Client: The target is an IS200/IS605 family transposase from Bacteroidota: MANPYKKVYLHIVFAVKHRQALLGKDWRDKVFAYIAGILNKRGHYSLAVNGYNDHVHIFFDYSCKELISDLVREIKKASNQYIVENIFTKNKFEWHNGYAVFSVGYRDKEIF
The starting nanobody, numbered sequentially like the target, is: QVQLVESGGGLVQAGASLRLSCAASGSVFSDGLKMMGWYRQAPGKQRELVAAIYLGINLTNYADSVKGRFTISRDRAKNMVYLQMNSLKPEDTAVYYCNFAVFYEDGKKESWGQGTQVTVSS

Backbone model:
Amino acid sequence: MANPYKKVYLHIVFAVKHRQALLGKDWRDKVFAYIAGILNKRGHYSLAVNGYNDHVHIFFDYSCKELISDLVREIKKASNQYIVENIFTKNKFEWHNGYAVFSVGYRDKEIF
Amino acid sequence: QVQLVESGGGLVQAGASLRLSCAASGSVFSDGLKMMGWYRQAPGKQRELVAAIYLGINLTNYADSVKGRFTISRDRAKNMVYLQMNSLKPEDTAVYYCNFAVFYEDGKKESWGQGTQVTVSS
């Protein structure tokens, strides 16, 4: 039998850069759903995408087929474009530089 | 480089409270995402995140096993991070470590304290 892929669950956090261009309550869920779509399209499995007005939590089954840094860069780029194209905010929207990533055990998975 | 010094550990009875302190010193000039956290490691177990506070955003996180009992807080003026541990249980027995992390697009840098022992007797 071939060596199967290992299950790798990750939790990613990144933040909004500008206080004047936060994630609005009436549209942030659309952004979270869009991010989930990016993950799935790239061959990962989205388990949860949520957050608040100044950050995003991403919990997913990581496929191990691309660098995490490349994935996050694409998520930020595409979701920024999505926000701008839909004119969700009047102010300049940018994601903060950097992201946190943690591996998640079975027990921690249930928390997210 | 940031240096971290934990204090406040000890031996207590089940149901008691303890407050851990983490004094941070040194400098970090960075635009990365900053986090201070408390981890713990019990004998024979992997080190686990207990609580985290992100600097610059409104986000704190807790392990499910401590939610409602433990509170992380920060005194920005004193450059201190605290872990208030209430309703302690024997399963909270561990070495507790303070952590400071800066997350970049292409990696992270982190610092760890030496750890402080917390022992909860039944």

Consultant: Every structure and effect here comes from computer prediction rather than measurement.

Client: What about tyrosine in place of the binder's Leu59, a CDR2 residue resting on the target's His55 and His57?

Consultant: That is predicted to strengthen binding, and the mutant becomes the working design. Tyr59 keeps those neighbours and also reaches the target's His11 and Val13, so the larger side chain probably covers more of the strand surface.

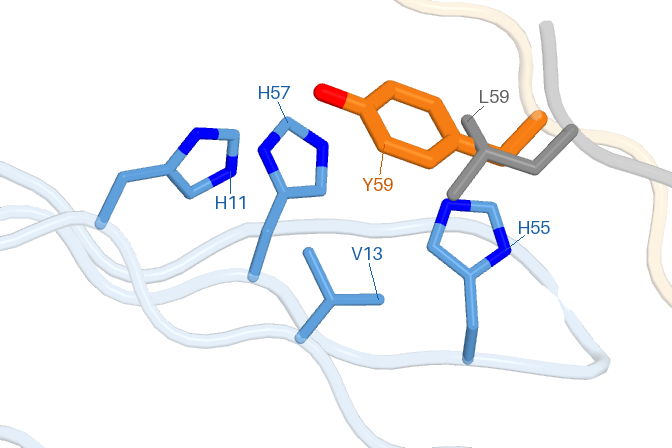
Tyrosine in place of Leu59 near His11, Val13, His55 and His57, with the old side chain gray, the new one orange and target residues blue. Each close-up shows one of several predicted models, with close polar atoms joined by dashes; a bond that most other predictions lack is treated as absent in the text.

Client: And phenylalanine in place of that Tyr59, which lies against the target's histidines and Val13?

Consultant: Predicted affinity falls sharply, and no reliable bound arrangement emerges. Only the hydroxyl is removed, so a ring this large may need a polar tip among the histidines, though no specific hydrogen bond is evident. Tyr59 stays.

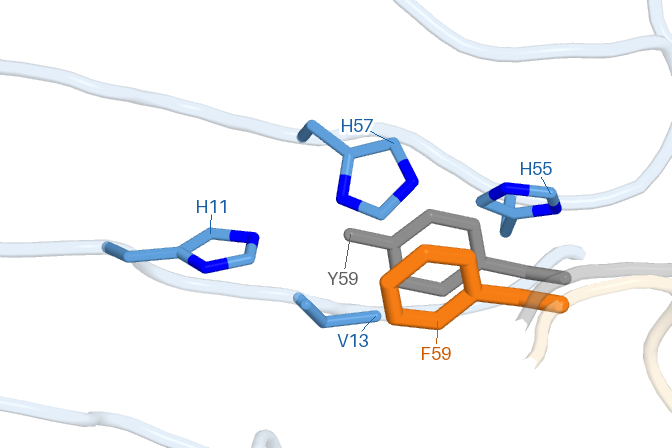
Phenylalanine in place of Tyr59, with the target's His11, Val13, His55 and His57.

Client: Gly56 in CDR2 only grazes the target's Asp54. What does glutamine in its place do?

Consultant: The swap is predicted to be beneficial and joins the working design. Gln56 merely brushes the target's Asp54 and His96, so the contacts don't explain the gain.

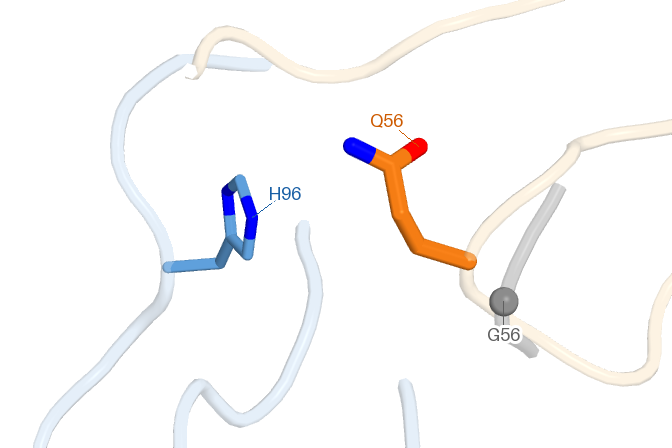
Glutamine in place of Gly56, with the target's His96.

Client: Leu33 in CDR1 leans on the target's Tyr99 and forms a backbone-to-backbone hydrogen bond with Asn97. How does methionine fare in its place?

Consultant: It is predicted to be highly damaging, so Leu33 remains. Met33 preserves those interactions and adds the target's Ala100, while the binder's Tyr54 meets the target's Phe102. The contacts offer no clear cause, although a flexible, unbranched chain may fit less snugly.

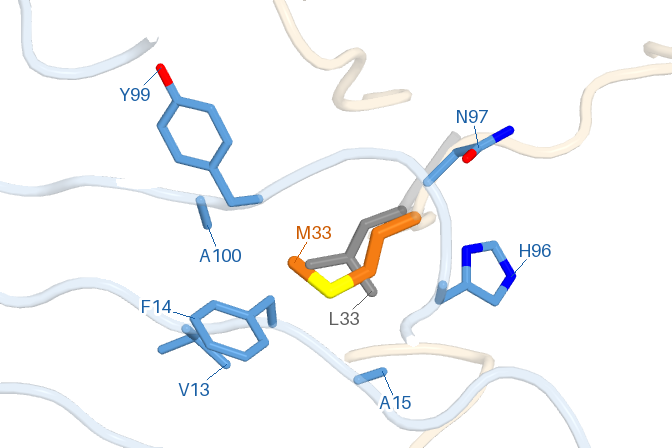
Methionine in place of Leu33, with target residues including Asn97, Tyr99 and Ala100.

Client: What about phenylalanine in place of Tyr54, the CDR2 residue touching the target's Ala100?

Consultant: Predicted affinity rises, and this swap is carried forward. Phe54 contacts both Ala100 and the target's Phe102. The binder's Met35 and framework Leu49 also meet Phe102, and Tyr59 regains a lapsed contact with the target's His11, though the binder's Glu105 stops resting on the target's Gly98. Shedding the hydroxyl probably suits this nonpolar patch.

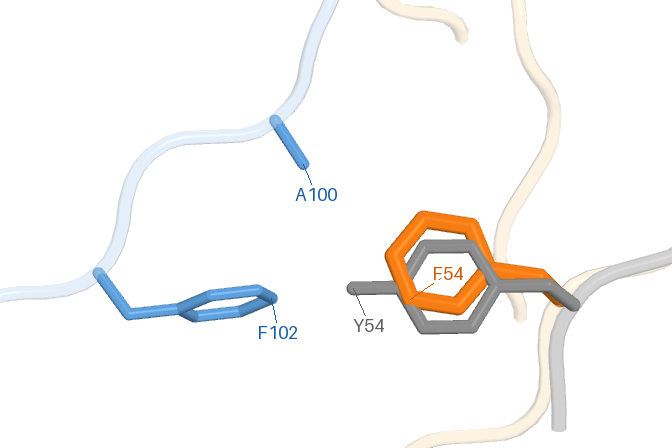
Phenylalanine in place of Tyr54, with the target's Ala100 and Phe102.

Client: Suppose serine goes in place of Phe54, now seated on the target's Ala100 and Phe102?

Consultant: That is predicted to weaken binding greatly, and Phe54 is retained. Ser54 has no lasting contact with the target, presumably being too small and polar for the patch. Other contacts shift too, including loss of the backbone bond from the binder's Leu33 to the target's Asn97.

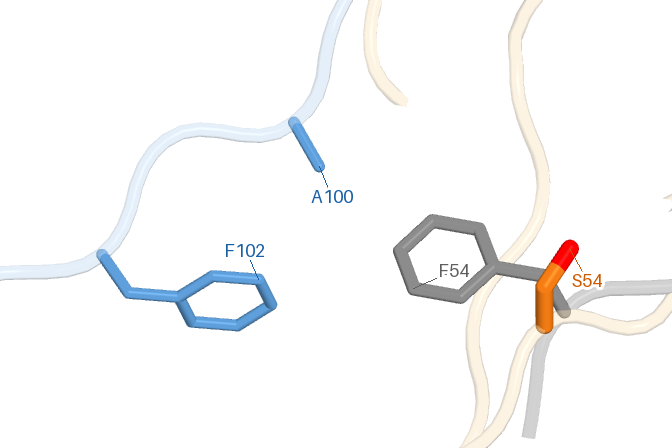
Serine in place of Phe54, with the target's Ala100 and Phe102.

Client: How about valine in place of Leu33, with its hold on the target's Asn97 backbone and Tyr99?

Consultant: The mutant is predicted to be strongly deleterious and is set aside. Val33 gives up both interactions and touches the target's Gly98 instead. The binder's Asp31 gains a backbone hydrogen bond with the target's His96, while its Asn58 loses one with the target's Asp54. A shorter chain that branches early may seat the loop differently.

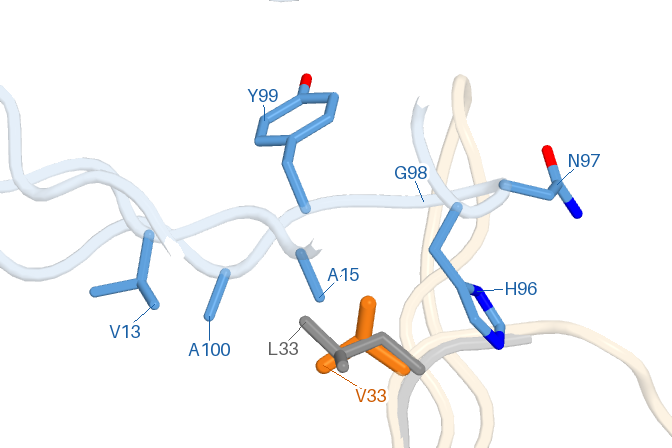
Valine in place of Leu33, with target residues including Asn97, Gly98 and Tyr99.

Client: And tryptophan in place of the same Leu33, beside the target's Asn97 and Tyr99?

Consultant: Predicted affinity falls steeply, so leucine stays. Trp33 keeps the backbone bond and spreads across the target's Val13, Phe14, Ala15, Tyr99 and Ala100, but the binder's Asp31 loses its hydrogen bond to Asn97. The bulk may displace a useful polar contact, so touching more surface need not help.

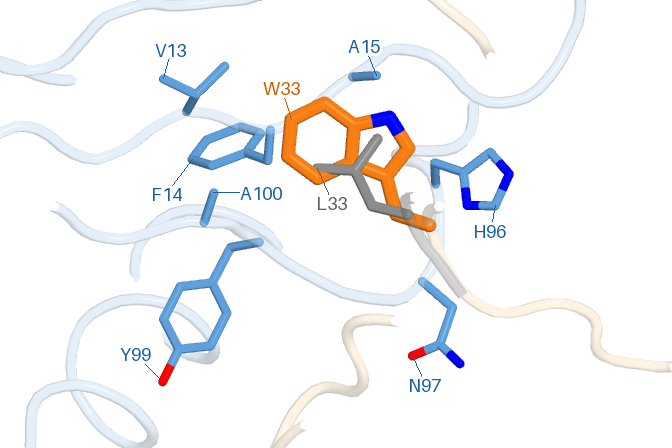
Tryptophan in place of Leu33, with target residues including Val13, Phe14, Ala15, Tyr99 and Ala100.

Client: Asp31 in CDR1 hydrogen-bonds to the target's Asn97. What happens with isoleucine in its place?

Consultant: This is predicted to be very damaging, with no dependable placement on the target. Isoleucine's side chain cannot hydrogen-bond, which is the likely trouble. The working design keeps Asp31.

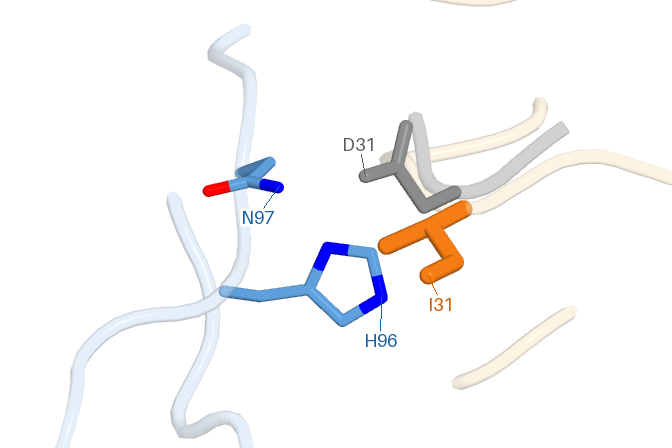
Isoleucine in place of Asp31, laid onto the earlier design's pose, with the target's His96 and Asn97.

Client: What of leucine in place of Asp31, that partner of the target's Asn97?

Consultant: It too is predicted to weaken binding severely, leaving the complex uncertain, and is dropped. Leucine resembles aspartate in outline, so shape alone seems insufficient without the carboxylate.

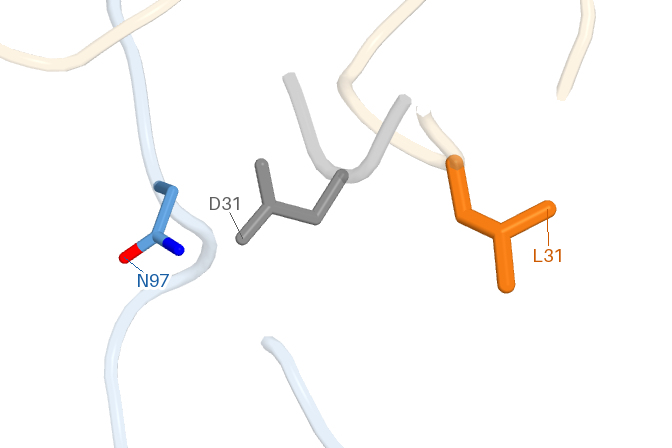
Leucine in place of Asp31, laid onto the earlier design's pose, with the target's Asn97.

Client: What does threonine do in place of Leu33, which meets the target's Tyr99 and Asn97 backbone?

Consultant: Predicted affinity falls a long way, and no convincing binding mode appears. Threonine is short like valine and more polar, so it probably cannot supply leucine's nonpolar contact with Tyr99. Leu33 is kept.

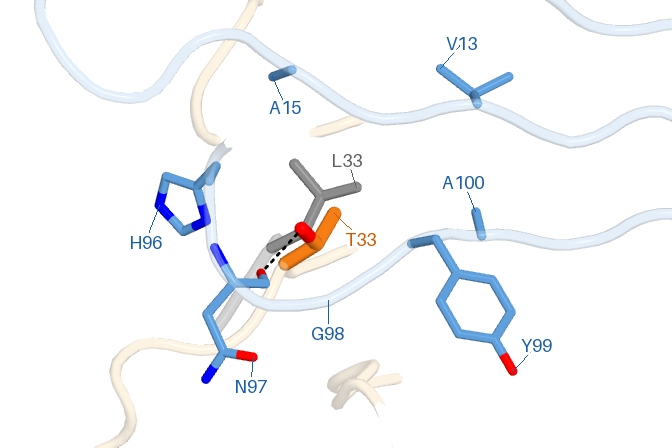
Threonine in place of Leu33, with target residues including Asn97, Gly98 and Tyr99.

Client: And tyrosine in place of Asp31, where the hydrogen bond to the target's Asn97 forms?

Consultant: The swap is predicted to be highly deleterious, and the binder's position becomes unclear. Tyrosine can hydrogen-bond, but its hydroxyl is uncharged and probably too far out to substitute. Aspartate remains.

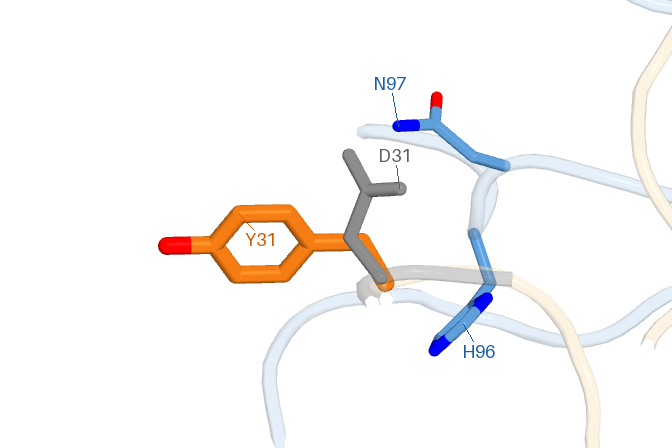
Tyrosine in place of Asp31, laid onto the earlier design's pose, with the target's His96 and Asn97.

Client: Gly32 in CDR1 just skims the target's His96 and Asn97. How about phenylalanine in its place?

Consultant: That is predicted to weaken binding, though less drastically, and Gly32 stays. Phe32 lies against Asn97, but the binder's Tyr59 leaves the target's His11, and its Glu105 no longer nestles against the target's Lys76. The added ring may nudge the whole binder out of position.

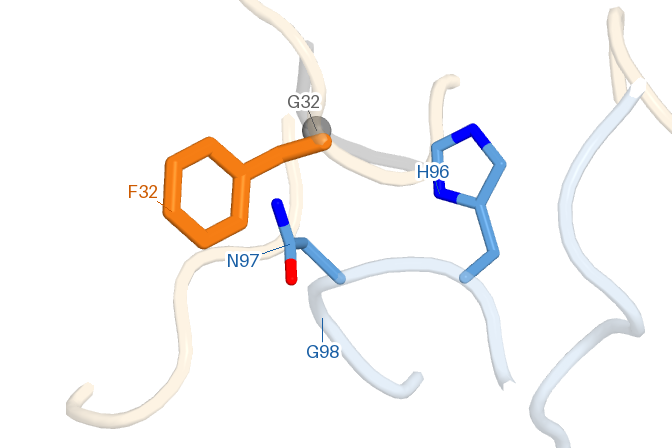
Phenylalanine in place of Gly32, with the target's His96, Asn97 and Gly98.

Client: What about alanine in place of Leu33, the neighbour of the target's Asn97 and Tyr99?

Consultant: It is predicted to be severely damaging, yields no trustworthy complex and is not adopted. A methyl group probably leaves a gap beside Tyr99. With smaller, larger and more flexible replacements all faring poorly, leucine's particular shape seems to matter.

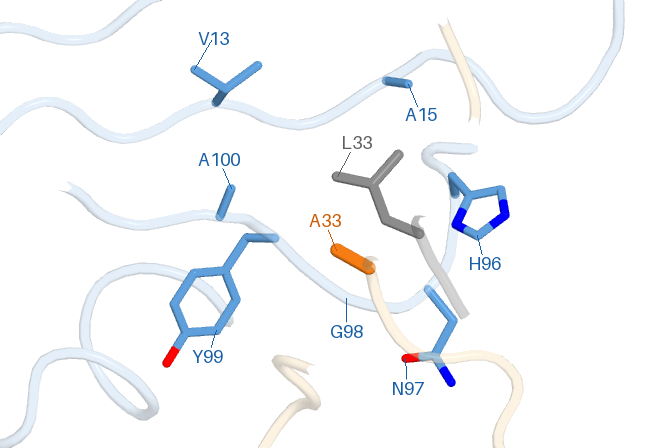
Alanine in place of Leu33, with target residues including Asn97, Gly98 and Tyr99.

Client: And alanine in place of Asp31, the hydrogen-bond partner of the target's Asn97?

Consultant: Predicted affinity falls heavily, so Asp31 stays. Ala31 makes a backbone hydrogen bond with the target's His96, but the Asn97 bond is gone. Since even a small replacement suffers, the missing carboxylate is a likelier common cause than crowding.

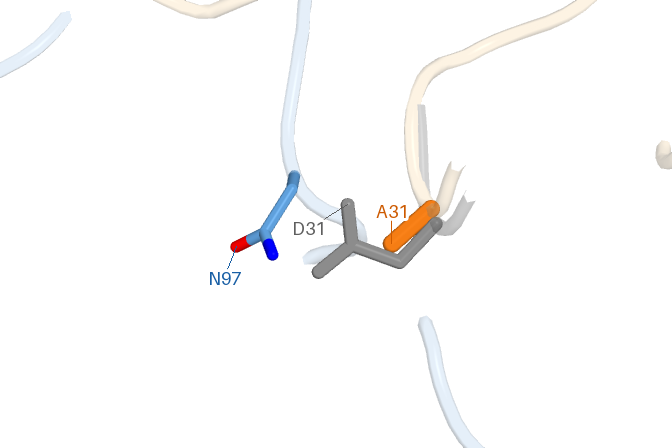
Alanine in place of Asp31, with the target's Asn97.

Client: Glu105 in CDR3 rests against the target's Lys76, forms a salt bridge with it and hydrogen-bonds to the Gly98 backbone. What about aspartate in its place?

Consultant: This is predicted to be advantageous and enters the working design. Asp105 keeps the salt bridge and the Gly98 bond, and adds close contact and a backbone hydrogen bond with the target's Asn97. The binder's Leu33 and Asn61 gain the target's Gly98 and Phe102 respectively, while its Asn58 loses the backbone bond to the target's Asp54. The shorter acid may draw CDR3 closer to the target's loop.

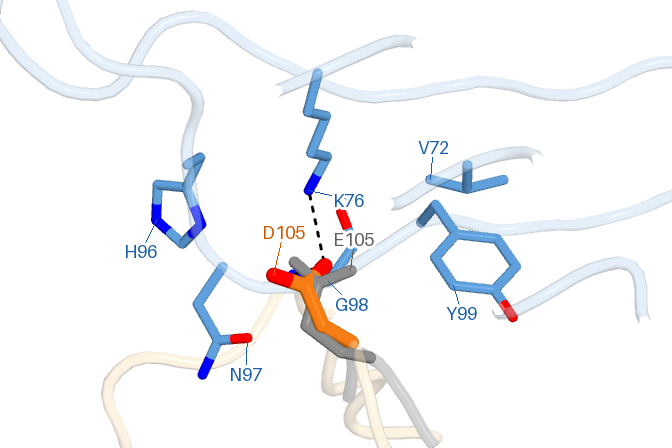
Aspartate in place of Glu105, with target residues including Lys76, Asn97 and Gly98.

Client: Which design comes out best overall?

Consultant: The one combining Phe54, Gln56, Tyr59 and Asp105, which has a confidently modelled interface and is predicted to bind far more strongly than the start: QVQLVESGGGLVQAGASLRLSCAASGSVFSDGLKMMGWYRQAPGKQRELVAAIFLQINYTNYADSVKGRFTISRDRAKNMVYLQMNSLKPEDTAVYYCNFAVFYDDGKKESWGQGTQVTVSS

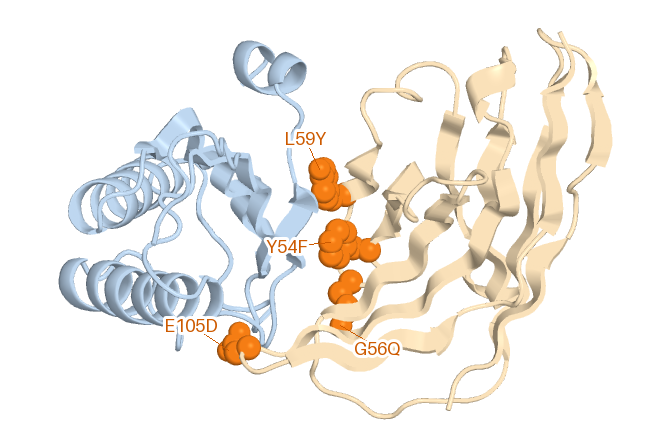
The whole final complex, with the target pale blue, the binder pale orange and side chains that differ from the start as orange spheres.

Client: What does this target want from a binder?

Consultant: Along the target's Asn97 to Tyr99 loop, the predictions favor short acids around a well-fitted nonpolar residue. The binder's Asp31 bonds to Asn97, Leu33 lies on Gly98 and Tyr99, and Asp105 links the loop to the target's helical Lys76. The binder's Phe103 and Tyr104 also contact this stretch, but their importance is untested.

On the target's strands, they favor aromatics matched to their surroundings: the binder's Phe54 on nonpolar Val13, Ala100 and Phe102, and its hydroxyl-bearing Tyr59 against His11, Val13 and His57. Glutamine is preferred to glycine at binder position 56, for unclear reasons.

In the binder, the predictions argue against losing the acid at 31, adding bulk at 32, changing leucine's size or shape at 33, putting a small polar residue at 54, or stripping the hydroxyl from Tyr59.